# A minibinder against an archaeal Holliday junction resolvase

Our target is a Holliday junction resolvase from Archaea.

Target sequence: MVKAIENYFLRNYDVSRMTMAEATDLRFKRPDLLFIQARRDCLHVIEVESTISRAFSDHHGFKQLSKYKGNYKWLALPYDEYLKAPERVDRECNRRGIGLILVSGIKHLRVWEEIQPTYRRGDFLRYYPEAEQEWYE

Starting binder: MSPDERRQLRLFAERFGLSEEAARLAARRFVAIFRADEEGRGSPRDRRFIEQFKPDEEERRLVYEAAEALA

Co-folded model of the target and the binder:
Amino acid sequence: MVKAIENYFLRNYDVSRMTMAEATDLRFKRPDLLFIQARRDCLHVIEVESTISRAFSDHHGFKQLSKYKGNYKWLALPYDEYLKAPERVDRECNRRGIGLILVSGIKHLRVWEEIQPTYRRGDFLRYYPEAEQEWYE
Amino acid sequence: MSPDERRQLRLFAERFGLSEEAARLAARRFVAIFRADEEGRGSPRDRRFIEQFKPDEEERRLVYEAAEALA
């Protein structure tokens, strides 16, 4: 699922930098996906959850996204999971200004942007040193 | 529900990678979105869904057949 979402953004956005959250250092939780468009103030932060229970849990999903810094924030869910409580997910996305990415399929994953995130003005790249280093080269 | 109607729902579920329960909900939602768009009353969210999801004619047919099977 994470790879399909990465491929979706690489195909559909003018992405200048993409960073995966693959580090094994667990002292500080990292977003699952982080990418920057052509401008430093277009930082996208994506949290990927496999279940609606995790999306609403205290240490994952929406609550984890609220702690991250970024110009755009997204939650990604399987469509099967979204359909268990679509109104609840919609309300939480709208209330927090978090966008929604949905994923369906097994072999050929289909990915789409269900809800658009709100833009948060600010210089947030500085909170992600590895990504900022790549941005400067 | 007839055997043909059950088959149409299964074909829809398989095409979109959904459980049977999710497929029932999705079919009703997709038909509502498609009808509203065809009638010129689709919301911006509905239009964005169609533009990004890009259902082909076979997928549209499967949606309408599944929704009819559930009626």

Every structure and outcome we look at here is a computed prediction, and none has been measured in an experiment.

## Helix 3 and the target's strand

In round 1, F53→K is predicted to leave us with a poorer binder than the parent sequence. F53 sits on the binder's helix 3, with its ring against the target's R110 and W112. Lysine still reaches W112, but it brings a positive charge close to R110. We have probably traded a comfortable aromatic contact for repulsion. Farther away, binder S19 and R29 also lose hydrogen bonds to the target.

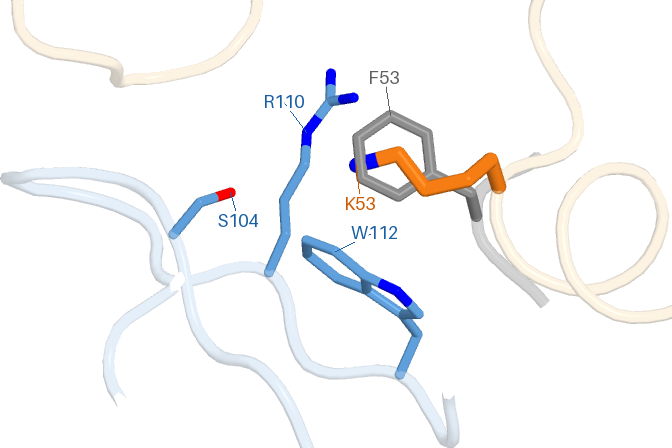
Close-up of F53→K with target S104, R110 and W112, showing the old side chain in gray, the new one in orange and the target's residues in blue. In every panel, a dashed line is a polar contact in that particular model; the text goes by what most predictions agree on, which may be fewer bonds.

In round 2, with Q52→H, predicted binding weakens. Next door on the same helix, Q52 lies against target E113 and hydrogen-bonds to both its backbone and target Y8. Histidine keeps the Y8 bond but misses the backbone, perhaps because a rigid ring cannot place its polar atoms as a flexible amide can. Binder S19 also lets go of target D80.

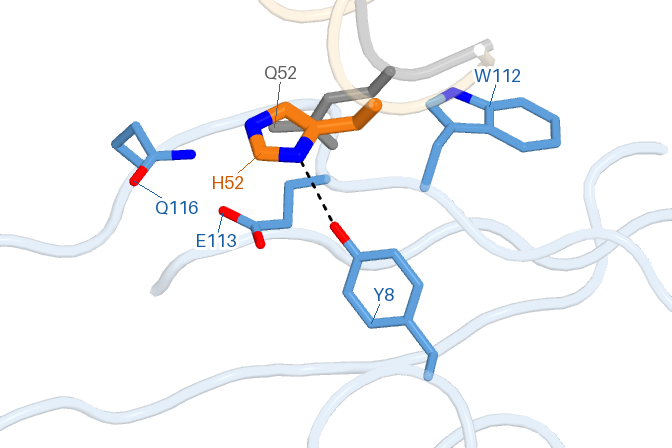
Close-up of Q52→H with target Y8, W112, E113 and Q116.

In round 3, R48→Y makes for a worse binder in the prediction. R48, a turn earlier on helix 3, rests against target Q116. Tyrosine keeps that contact, spreads over E113 and E114, and hydrogen-bonds to E113. That looks attractive, but it removes a positive charge beside these glutamates. Meanwhile binder R45 loses its close fit with E114, and S19 its bonds to D80. A side chain can touch more of the target without helping the whole design.

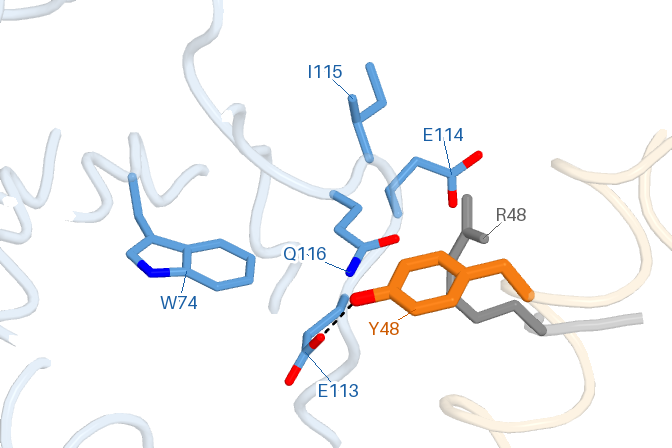
Close-up of R48→Y with target W74, E113, E114, I115 and Q116.

In round 4, R48→Q likely makes a looser binder than the parent sequence. Glutamine stays against target Q116 and adds a hydrogen bond to the backbone of E113, so the contacts alone do not explain the result. Both replacements are neutral, though, which suggests that arginine's charge is useful near this acidic stretch.

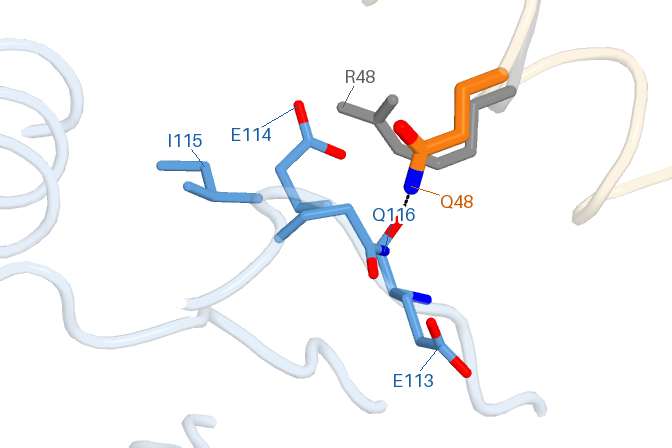
Close-up of R48→Q with target E113, E114, I115 and Q116.

Round 5 brings Q52→K, and the binder is now expected to bind less readily. Lysine forms a salt bridge with target E113, but gives up the hydrogen bonds to Y8 and to the E113 backbone. Histidine lost that backbone bond too. The position seems to value the amide's precise geometry more than an opposite charge.

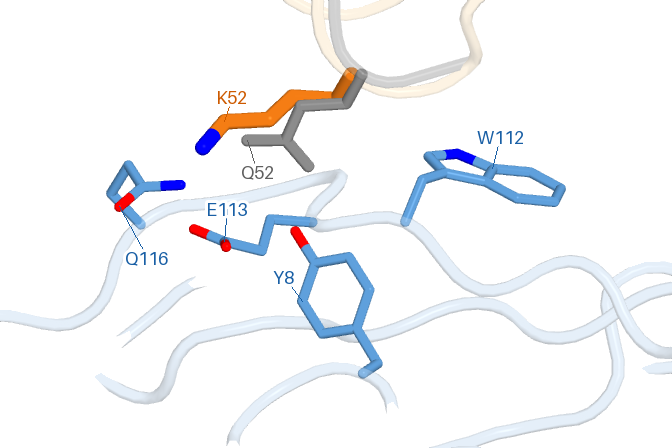
Close-up of Q52→K with target Y8, W112, E113 and Q116.

## Across helices 2 and 3

In round 6, after A26→L, the modelled binder holds the target more loosely than the parent sequence does. A26, on helix 2, only grazes target Y79 and L83. Leucine makes firmer contact with Y79, but binder R29 loses its hydrogen bond to that tyrosine and F30 loses its contact with it. What looks like spare room may be space the neighbours need.

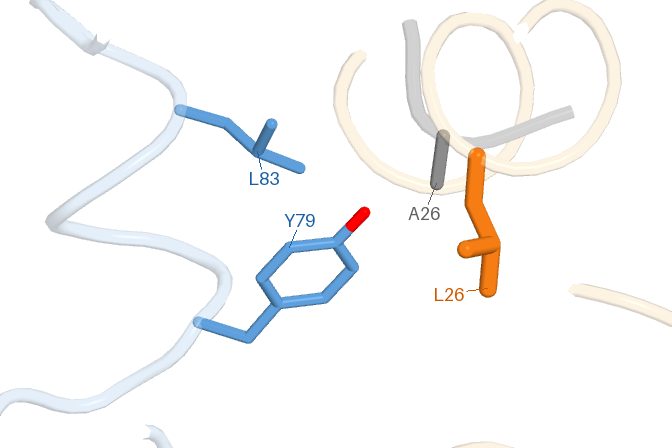
Close-up of A26→L with target Y79 and L83.

In round 7, F53→D is predicted to leave a much poorer binder. You might expect a negative charge to suit target R110, where a positive one did not. Yet the complex can no longer be modelled with confidence, so we have no new contacts to read. Aspartate is presumably too short and polar to replace a ring lying against R110 and W112.

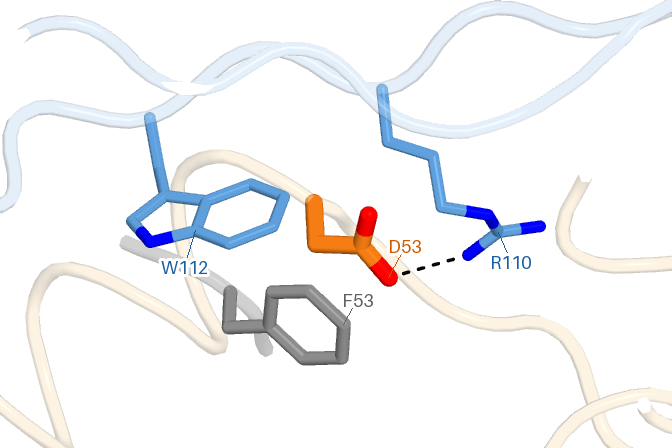
Close-up of F53→D with target R110 and W112.

In round 8, with A22→N, predicted binding improves. A22, on helix 2, simply rests against target D80. Asparagine hydrogen-bonds to both the side chain and the backbone of D80, and also reaches L83. A short amide seems well matched to this spot, where polar partners lie close at hand. Along the helix, binder R29 switches its hydrogen bond from target Y79 to Y82. We carry N22 forward in the new parent sequence.

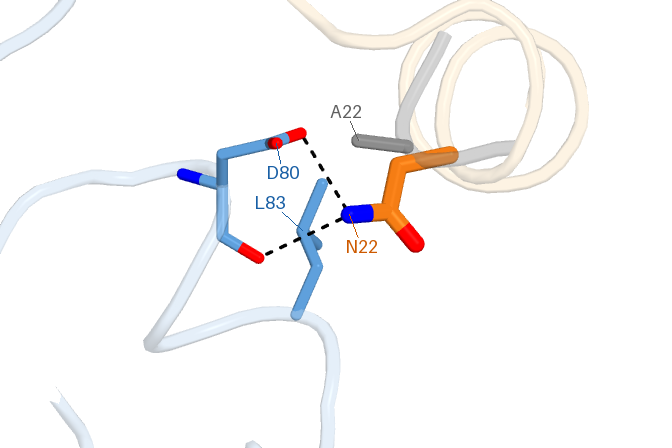
Close-up of A22→N with target D80 and L83.

In round 9, F30→Q makes for a better binder in the prediction. F30, farther along helix 2, lies against target Y79, and glutamine replaces that contact with a hydrogen bond. Remember that R29 has just moved away from Y79, so glutamine may be filling a polar role left vacant. Binder L18 also settles against D80 and L83, and the design comes out ahead even though binder R15 now approaches the like-charged R110. The parent sequence now carries A22→N + F30→Q.

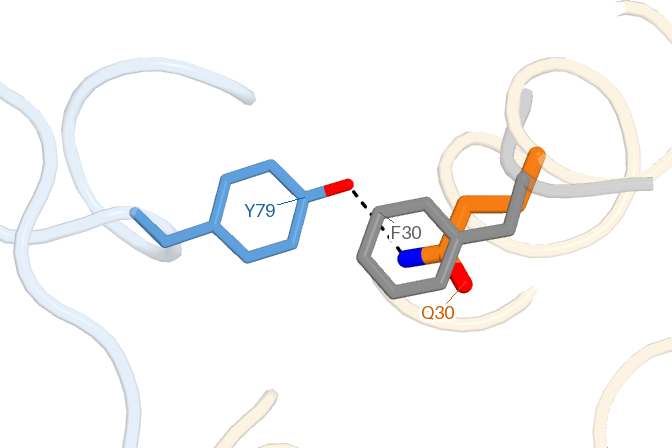
Close-up of F30→Q with target Y79.

In round 10, Q30→K likely makes a far looser binder than this parent sequence. Lysine still hydrogen-bonds to target Y79 and lies against it as well, so the local contacts do not explain the drop. There are changes at a distance: binder R48 loses its hold on target E113, and the backbone of binder F16 trades target S104 for G105. Keeping a hydrogen bond evidently does not make these side chains interchangeable.

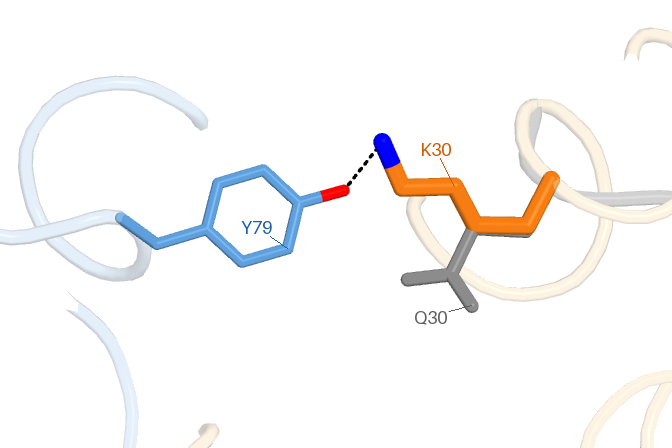
Close-up of Q30→K with target Y79.

Round 11 returns to Q52→H on the current parent sequence, and the binder is expected to bind less readily. Here Q52 lies against target W112 and E113 while bonding to Y8 and the E113 backbone. Histidine retains only the contact with E113, and binder R48 loses its own bond to that backbone. Seeing this result in both backgrounds strengthens the case for glutamine.

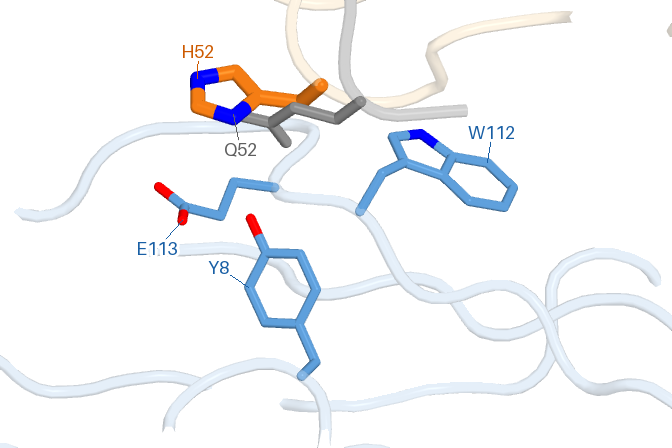
Close-up of Q52→H with target Y8, W112 and E113.

## The loop before helix 2

In round 12, after L18→K, the modelled binder holds the target far more loosely than the parent sequence does. L18 belongs to the loop leading into helix 2 and nestles against target Y79, D80 and L83. With lysine, no reliable bound arrangement emerges. Although D80 offers an opposite charge, the site probably needs a branched, nonpolar side chain against the tyrosine and leucine.

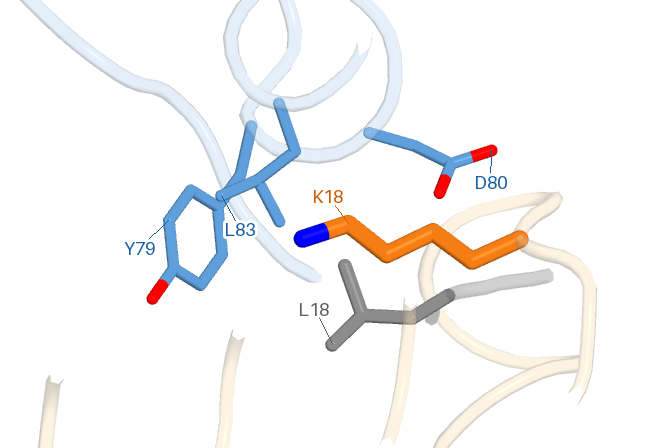
Close-up of L18→K, laid onto the earlier design's pose, with target Y79, D80 and L83.

In round 13, G17→L is predicted to leave a poorer binder. This loop glycine only brushes target D80, G105 and I106. Leucine makes fuller contact with G105 and I106, but binder S19 loses its side-chain hydrogen bond to D80, and R48 draws back from E113. Glycine permits backbone shapes that leucine resists, so the new contact may come at the expense of the loop's fit.

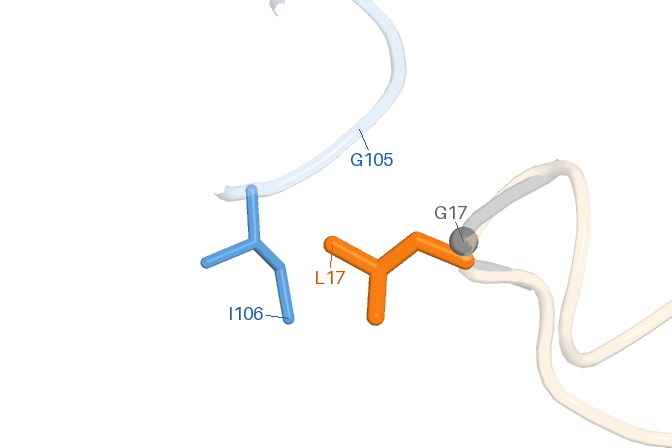
Close-up of G17→L with target G105 and I106.

## Around the target's aromatic residues

In round 14, with F49→W, predicted binding weakens. F49, on helix 3, rests against target W112. Tryptophan gives up that contact and hydrogen-bonds to E114 instead, while binder R45 loses its close fit with E114. The larger ring apparently cannot sit where phenylalanine does, and its new polar contact does not seem to compensate.

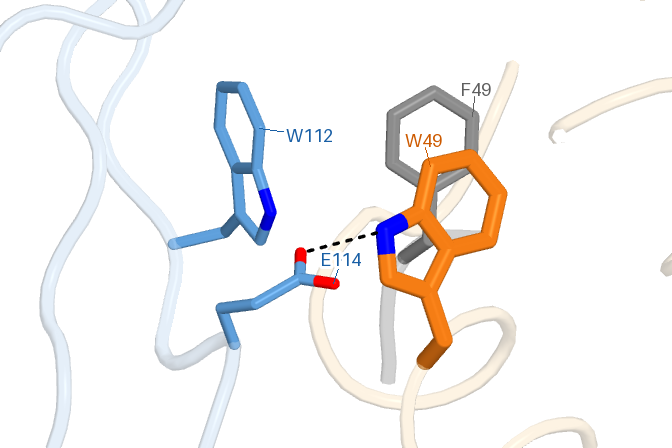
Close-up of F49→W with target W112 and E114.

In round 15, F53→E makes for a much worse binder in the prediction. In the parent sequence, F53 lies against target R110 and W112, and its backbone hydrogen-bonds to R110. Glutamate forms a salt bridge with R110 but loses those interactions, and binder Q30, R45 and R48 lose contacts too. Lysine, aspartate and glutamate all fare worse here, so the likely requirement is the broad nonpolar ring, which neither sign of charge replaces.

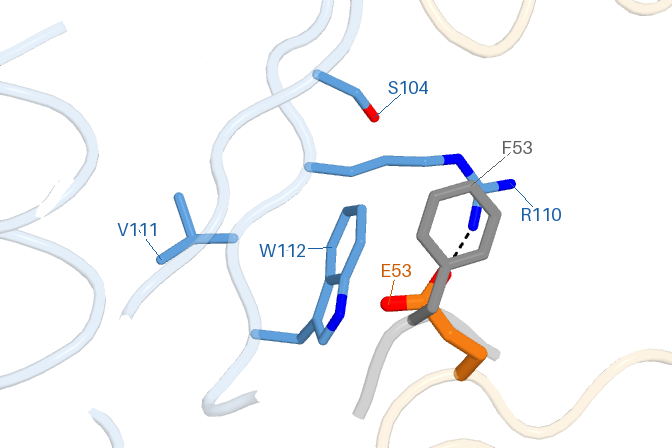
Close-up of F53→E with target S104, R110, V111 and W112.

In round 16, R29→F likely makes a far looser binder than the parent sequence. R29 reaches from helix 2 to hydrogen-bond with target Y82, something phenylalanine's side chain cannot do. The model finds no convincing placement for this variant, so we cannot tell whether the lost bond, the lost charge or the ring's shape matters most.

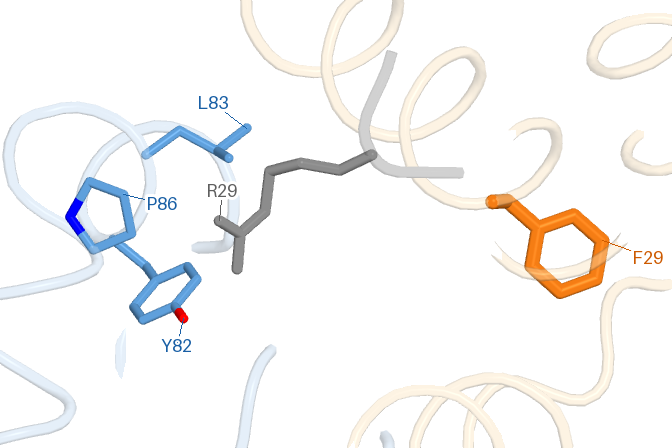
Close-up of R29→F, laid onto the earlier design's pose, with target Y82, L83 and P86.

Round 17 revisits A26→L, and the binder is now expected to bind far less readily. In this parent sequence, A26 sits directly against target Y79. Leucine contacts L83 instead, while binder L18 and L25 both lose touch with L83 and S19 loses a hydrogen bond to D80. As before, the bigger side chain seems to gain its contact by displacing its neighbours.

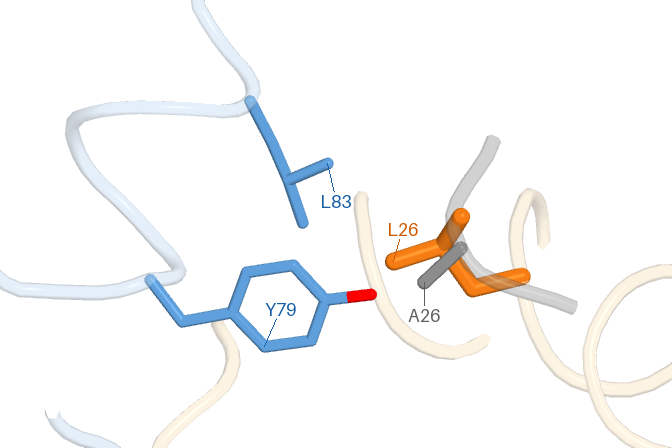
Close-up of A26→L with target Y79 and L83.

## The interface as a whole

The best design overall is the one from round 9, carrying the mutations A22→N + F30→Q. It is predicted to be a far better binder than the starting design, and its interface is modelled with confidence.

Final binder: MSPDERRQLRLFAERFGLSEENARLAARRQVAIFRADEEGRGSPRDRRFIEQFKPDEEERRLVYEAAEALA

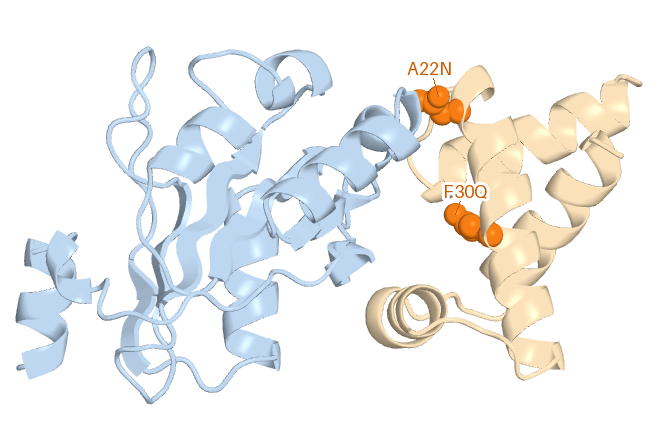
The whole final complex, with the target in pale blue, the binder in pale orange and the side chains that differ from the start as orange spheres.

So what does this target want? On its helical face, around Y79, D80, Y82 and L83, the predictions favor a close fit with well-placed polar groups. Binder N22 and S19 bond to D80, Q30 to Y79, and R29 to Y82. Beside them, L18 supplies nonpolar contact, while positions 17 and 26 do better staying small than becoming leucine.

Along the target's strand, the predictions favor phenylalanine at binder positions 49 and 53 against W112, glutamine at 52 for Y8 and the E113 backbone, and arginine at 48 near the glutamates. Binder R45 forms salt bridges with D90 and E114, and E59 with R110, though neither position is tested here.

The predictions argue against charge at binder positions 18 and 53, lysine at 30 or 52, phenylalanine at 29, and extra bulk at 17, 26 or 49. Above all, they favor new contacts that leave the neighbouring residues well seated on the target.